# Fitting an antibody to a PadR family transcriptional regulator

One arginine, on a strand of this PadR family regulator from Oscillospiraceae, met both chains of the starting antibody Fv. All structures and binding effects described here were predicted by computation, not measured.

Target sequence: MSIKGSFKKGSLDMLVLALLTSGDKYGYEISQAIGERGSSVLRLPEGSLYPTLYRLEKDGHISSYRKQVGERRMRIYYHLEATGAEKLTELIEEYNAVNEAIQKILSGLGE

Starting design: VH: DVQLQESGPSLVKPSQTLSLTCSVTGDSVTDDIWSWIRKFPGNRLEYMGFVDEYGFIFYNPSLKSRISITRDTSKNQYYLDLNSVTTEDTATYYCANEGTGYWGQGTLVTVSA VL: DIVLTQSPATLSVTPGNSVSLSCRASQSIKKHLHWYQQKSHESPRLLIKYASTLASGIPSRFSGSGSGTDFTLSINSVETEDFGMYFCQQLSGWPLTFGGGTKLEIK

In silico complex, binder last:
Amino acid sequence: MSIKGSFKKGSLDMLVLALLTSGDKYGYEISQAIGERGSSVLRLPEGSLYPTLYRLEKDGHISSYRKQVGERRMRIYYHLEATGAEKLTELIEEYNAVNEAIQKILSGLGE
Amino acid sequence: DVQLQESGPSLVKPSQTLSLTCSVTGDSVTDDIWSWIRKFPGNRLEYMGFVDEYGFIFYNPSLKSRISITRDTSKNQYYLDLNSVTTEDTATYYCANEGTGYWGQGTLVTVSA
Amino acid sequence: DIVLTQSPATLSVTPGNSVSLSCRASQSIKKHLHWYQQKSHESPRLLIKYASTLASGIPSRFSGSGSGTDFTLSINSVETEDFGMYFCQQLSGWPLTFGGGTKLEIK
């Protein structure tokens, strides 16, 4: 696994929760939003989104529901729960703390 | 018009794998939620699992260690494999499309020695 | 799992009379409930979506109502083709579950 792969896997919970702060989305929308906003650097590891959604729902951070879209289509939408919003805040704080520590170390390389 | 047709064996021996095919016409298996549902003797219905438009596959936890759902978009089909069957798996098996609420005609599968 | 309890188990009715079938959920499912009809030797047929929306092609004598935990399917002036099994299904929690059914039979 590459460094980018390991980092993406560790961050996927945060990214999914962040995307749901702007409203409920179905799985394809979440996948596309990560690809578009991540400028290809944060492209989803193949097969990683479903395990992430399943785990987040099992833990109560998101919920899912079926929504009729048009006359013939059903989509599964995901909704951010209150505990998920709290988890997102924690994840962002942890990410920023780790990133700051890494930047301090890296800035020492340039003197 | 969406049509669904189940196919597969009507008799399976205990401990074997039950394998069924759902053939879909009038719509694409990539465009909606496609499920497997079974009806036991005595009219009890069980939702077994589904594949969604993105290709996500979800299983009923009661079956998770035994069930596999897959699809073949080039044939416009999706499949059910149920491993290690017992006589308690005797049921009529249906495939269904959730967007339209259409079900196939159902296929009775009997598990017996 | 969310349990759906349908009552009565069997309902005998003379054609022309109206009936109501009950489905109760073990927790709130808001309006995420479908009703299905299954006649002898046929596949289930979707009647009502999301508690109250009539599915395409279903006669207007069928209607649904309710929200939360208590839901009702009503058939105004039952016709002979209406006899059979009726199932409710919740779409709120995973796994999706069905009620035990109500058999509508001729009195």

HC and LC mark the antibody's heavy- and light-chain residues, numbered sequentially along each chain rather than by an antibody scheme.

That arginine, target Arg66, formed a salt bridge with HC Glu98, hydrogen-bonded to HC Tyr47 and lay against LC Leu91 and Leu96. Aspartates in CDR-H1 met target Arg72 and Arg73, while aromatic residues in CDR-H2 covered target Tyr28 and Tyr50.

## Round 1

HC phenylalanine 56 to tyrosine, with HC asparagine 97 to lysine, was expected to reduce affinity sharply. HC Phe56 had rested on target Leu49 and Tyr50, and HC Asn97 had grazed target Arg72. The variant could not be placed reliably, leaving the cause unresolved. The starting design remained the current lead.

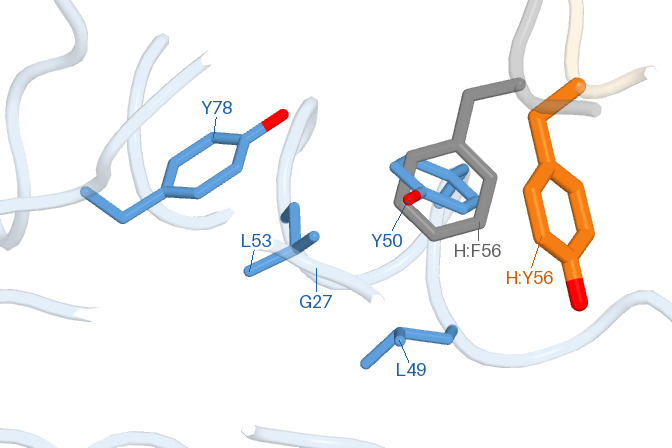
HC phenylalanine 56 (gray) to tyrosine (orange), with target Leu49, Tyr50 and neighbours in blue. The close-ups each come from a single predicted structure, whose polar contacts are dashed; the description keeps to bonds found in a majority of the models.

## Round 2

HC isoleucine 33 to tryptophan and HC glycine 99 to lysine were expected to make a much weaker binder, and were dropped. HC Ile33 had nestled against target Met74, Arg75 and Ile76, while the HC Gly99 backbone bonded to target Gln68. No dependable pose emerged; crowding or added positive charge were possible causes.

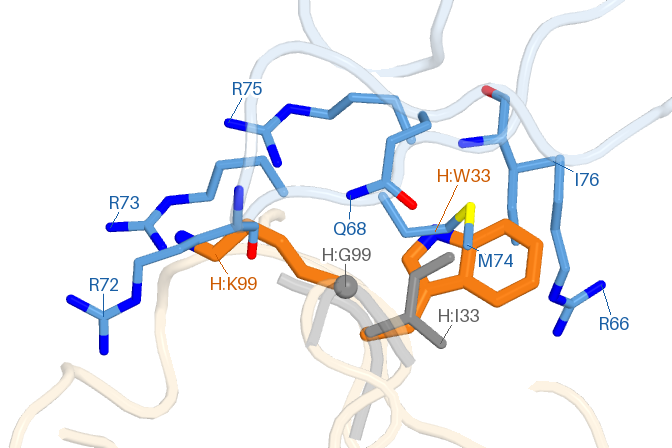
HC isoleucine 33 to tryptophan and glycine 99 to lysine, overlaid on the earlier pose near target Gln68, Met74 and Ile76.

## Round 3

LC tryptophan 94 to histidine was expected to enhance affinity. In CDR-L3, tryptophan had only brushed target Arg66, whereas histidine packed against target Tyr54 and Ile76 and hydrogen-bonded to target Tyr78. LC Leu91 also gained a backbone bond with target Arg66. The smaller, polar ring apparently fitted better, and this variant became the current lead.

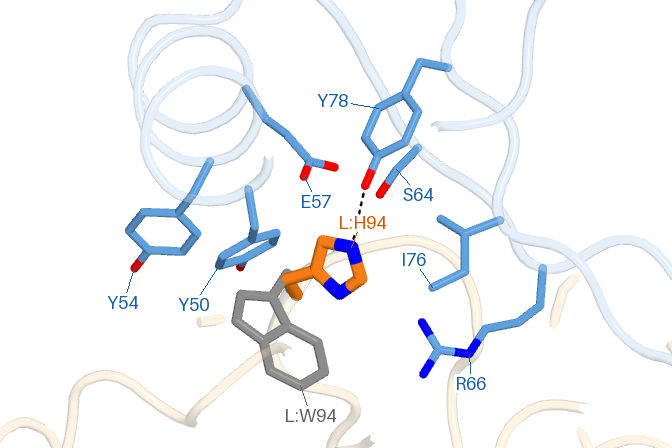
LC tryptophan 94 to histidine near target Tyr54, Ile76 and Tyr78, with the old binder overlaid on the new pose.

## Round 4

With HC aspartate 52 to asparagine and LC proline 95 to leucine, the design was expected to be a stronger binder. Neither original residue had touched the target steadily, and afterward only HC Asn52 did so, lightly, at target Tyr50. Nearby contacts shifted, with HC Glu53 settling against target Arg75. The benefit may have been indirect, and both substitutions were kept.

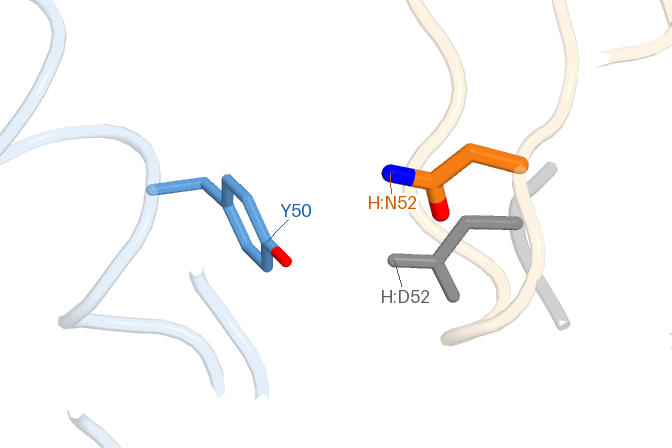
HC aspartate 52 to asparagine beside target Tyr50.

## Round 5

LC glycine 93 to asparagine was expected to leave affinity about unchanged. Both residues bonded to target Ser64 and Arg66 through their backbone, which probably explained the tolerance. The current lead retained glycine.

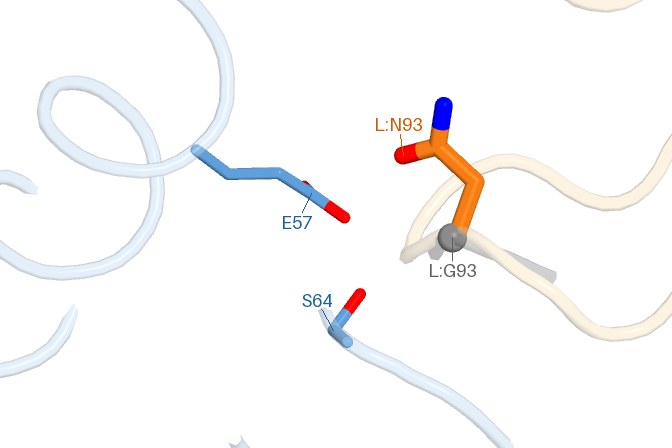
LC glycine 93 to asparagine near target Glu57 and Ser64.

## Round 6

HC glycine 99 to glutamine was expected to reduce affinity greatly. This CDR-H3 position traded its backbone bond to target Gln68 for a bond to the target Glu71 backbone and packing along target Arg72 to Met74. Meanwhile, HC Asp31 lost its backbone bonds to target Arg73 and Arg75. The long side chain seemed to displace better contacts, and was discarded.

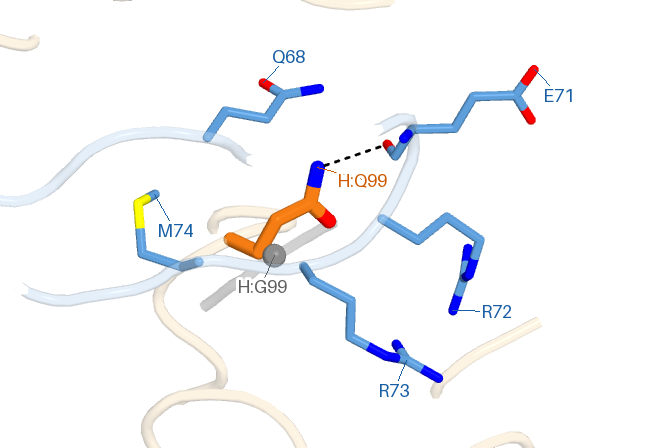
HC glycine 99 to glutamine among target Gln68 and Glu71 through Met74.

## Round 7

HC aspartate 32 to asparagine, plus HC glycine 99 to alanine, was expected to give a comparable binder. Alanine preserved the bond to target Gln68 and touched target Arg73 and Met74. Asparagine added a bond to the backbone of target Arg72, whose salt bridge with HC Asp27 disappeared. Gains and losses perhaps balanced, and neither substitution was adopted.

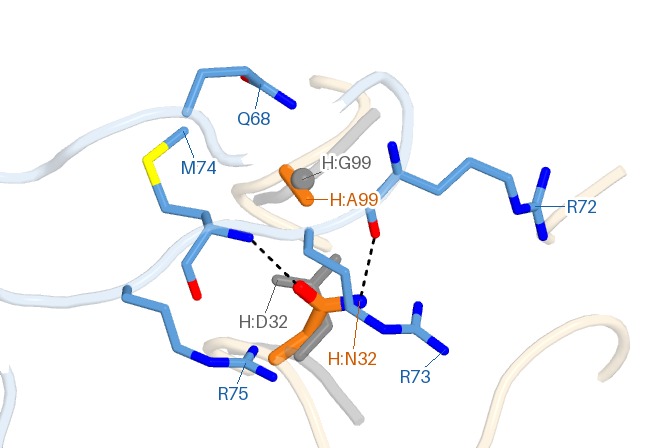
HC aspartate 32 to asparagine and glycine 99 to alanine near target Gln68 and Arg72 through Arg75.

## Round 8

The variant carrying HC phenylalanine 56 to isoleucine and HC glutamate 98 to isoleucine was expected to be a far weaker binder. It lacked both the ring that had met target Tyr50 and the charge paired with target Arg66. Its pose was too uncertain to interpret, and the current lead stood.

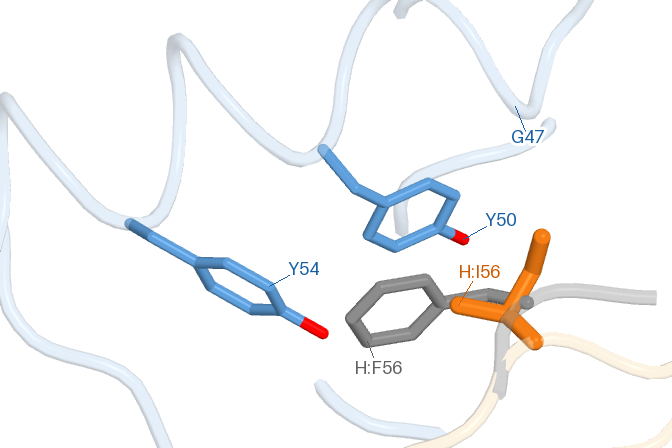
HC phenylalanine 56 to isoleucine near target Tyr50 and Tyr54.

## Round 9

HC glutamate 98 to leucine was expected to reduce affinity severely. The salt bridge to target Arg66 vanished, contact with target Met74 became marginal, and backbone bonds from HC Gly99 to target Gln68 and LC Gly93 to target Arg66 were lost. Glutamate, which was retained, appeared to anchor this region through a charge that leucine could not supply.

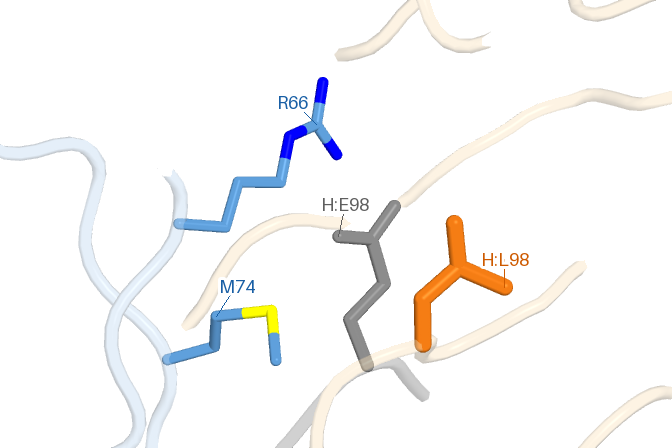
HC glutamate 98 to leucine with target Arg66 and Met74.

## Round 10

For HC tyrosine 54 to histidine, little change in affinity was expected. Histidine still lay against target Tyr28 and Tyr50, and its hydrogen bond went to target Tyr50 instead of Ser31. One polar ring apparently stood in for another, and the current lead was unchanged.

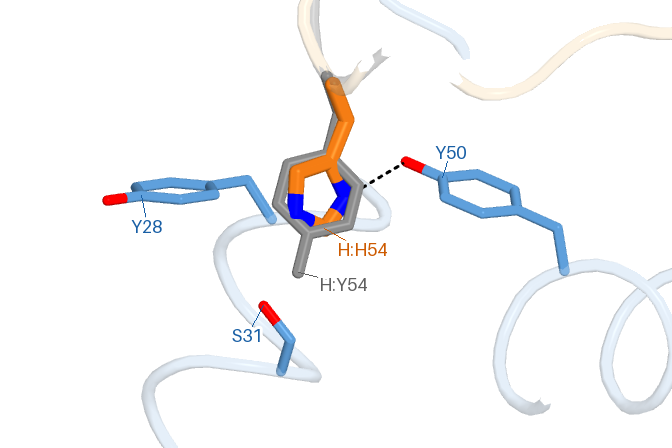
HC tyrosine 54 to histidine with target Tyr28, Ser31 and Tyr50.

## Round 11

Together, HC aspartate 31 to isoleucine and HC aspartate 32 to arginine were expected to yield a much weaker binder. HC Ile31 lost the backbone bonds to target Arg73 and Arg75. HC Arg32 put positive charge beside target Arg72 and Arg73, which both lost their salt bridges to HC Asp27. Repulsion plausibly contributed, and the pair was dropped.

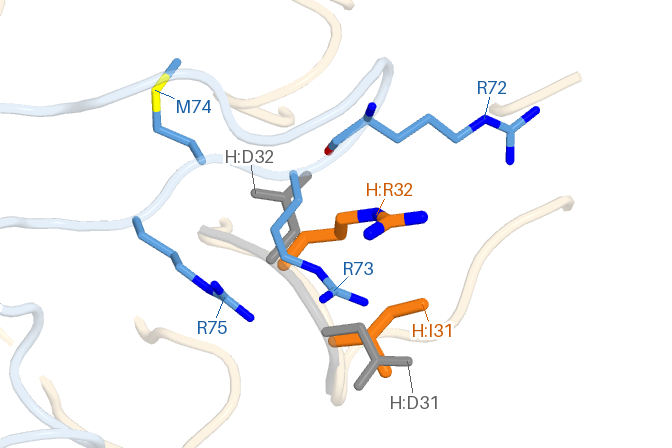
HC aspartate 31 to isoleucine and aspartate 32 to arginine along target Arg72 through Arg75.

## Round 12

LC leucine 96 to phenylalanine was expected to reduce affinity, so leucine stayed. Both side chains pressed against target Arg66, and the contacts did not explain the decline. The larger, rigid ring may have fitted less comfortably.

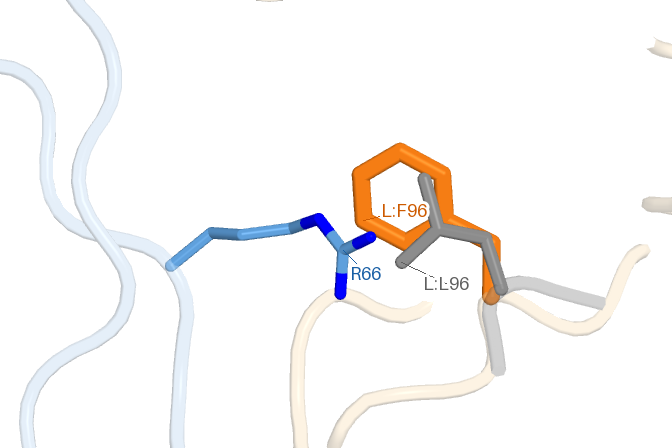
LC leucine 96 to phenylalanine beside target Arg66.

## Round 13

Combining HC aspartate 27 to leucine with LC glycine 93 to tyrosine was expected to produce a weaker binder. Leucine gave up the salt bridges to target Arg72 and Arg73. Tyrosine reached target Glu57 but lost the backbone bond with target Ser64. Either loss could have mattered, and neither substitution was kept.

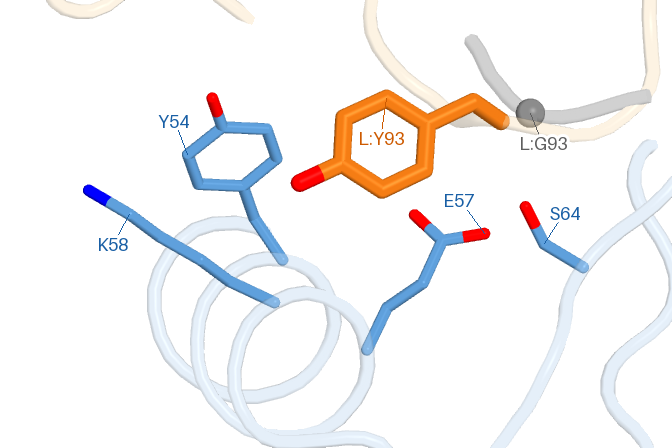
LC glycine 93 to tyrosine near target Glu57 and Ser64.

## Round 14

After HC tyrosine 54 to arginine and LC tyrosine 50 to asparagine, affinity was expected to stay similar. Arginine held only the contact with target Tyr28, while asparagine, in CDR-L2, lost the bonds to the backbone of target Arg66 and Gln68. The contacts did not reveal why these losses cost so little. The current lead kept both tyrosines.

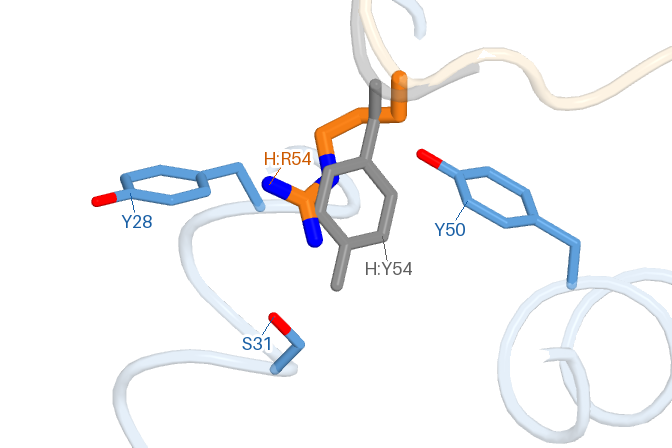
HC tyrosine 54 to arginine with target Tyr28, Ser31 and Tyr50.

## Round 15

LC glycine 93 to methionine was expected to be roughly neutral for affinity, and was not carried forward. As with asparagine, the backbone bonds to target Ser64 and Arg66 survived, suggesting that a side chain was acceptable here while those bonds held.

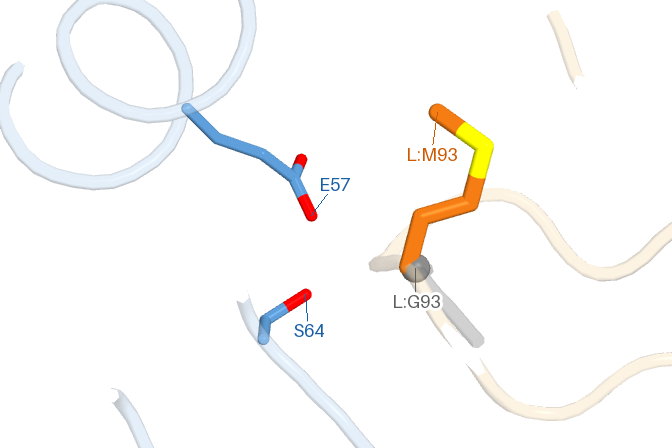
LC glycine 93 to methionine near target Glu57 and Ser64.

## Round 16

HC tyrosine 54 to aspartate, with LC serine 92 to isoleucine, was expected to enhance affinity. Aspartate left target Tyr28 and Ser31 but touched and hydrogen-bonded to target Tyr50. Isoleucine, like serine, only skimmed target Ser64 and Tyr65. Added negative charge may have suited this arginine-rich site, although neither substitution was tested alone. Both joined the current lead.

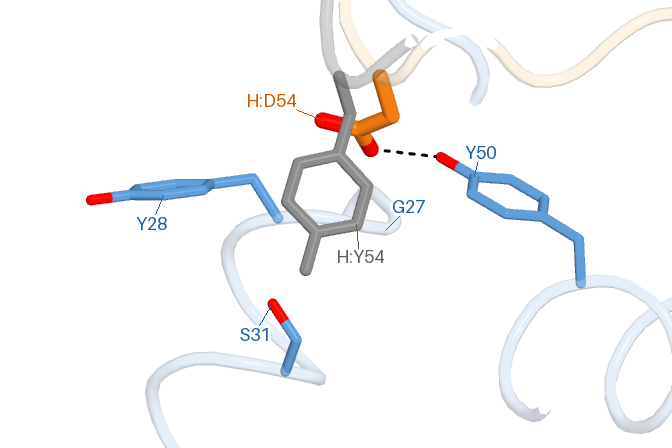
HC tyrosine 54 to aspartate near target Tyr28, Ser31 and Tyr50.

## The final design

The best design came from round 16 and was expected to be a far stronger binder than the start. Its new residues were HC Asn52 and Asp54, and LC Ile92, His94 and Leu95. Its interface was modelled with confidence.

Final design: VH: DVQLQESGPSLVKPSQTLSLTCSVTGDSVTDDIWSWIRKFPGNRLEYMGFVNEDGFIFYNPSLKSRISITRDTSKNQYYLDLNSVTTEDTATYYCANEGTGYWGQGTLVTVSA VL: DIVLTQSPATLSVTPGNSVSLSCRASQSIKKHLHWYQQKSHESPRLLIKYASTLASGIPSRFSGSGSGTDFTLSINSVETEDFGMYFCQQLIGHLLTFGGGTKLEIK

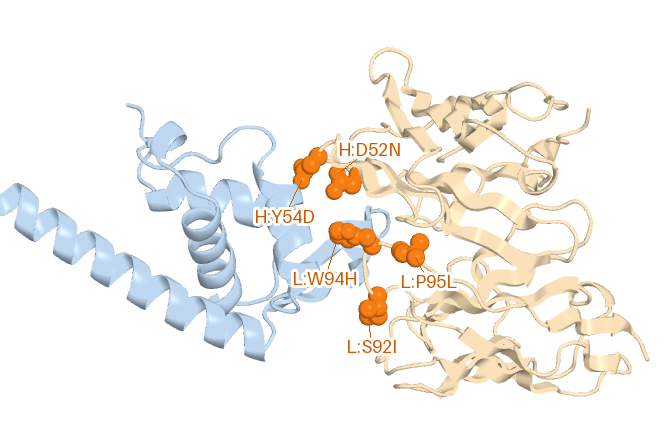
The final complex, with the target pale blue, the binder pale orange and the changed side chains as orange spheres.

## What this target wanted

The predictions favored acidic partners for the target's arginines: HC Glu98 at target Arg66, and HC Asp27, Asp31 and Glu53 around target Arg73 and Arg75. Aliphatic packing accompanied these charges, with HC Ile33 on target Met74 to Ile76, and leucine preferred over phenylalanine at LC 96.

At the target's tyrosines, they favored compact hydrogen-bonding groups. LC His94 at target Tyr78 was the clearest case, while HC Asn52 and Asp54 at target Tyr50 each arrived alongside another substitution. HC 99 and LC 93 worked through their backbones, with glycine sufficient at both.

The predictions argued against a hydrophobic residue at HC 98, a long side chain at HC 99, and combinations that replaced CDR-H1 aspartates with hydrophobic or positively charged residues.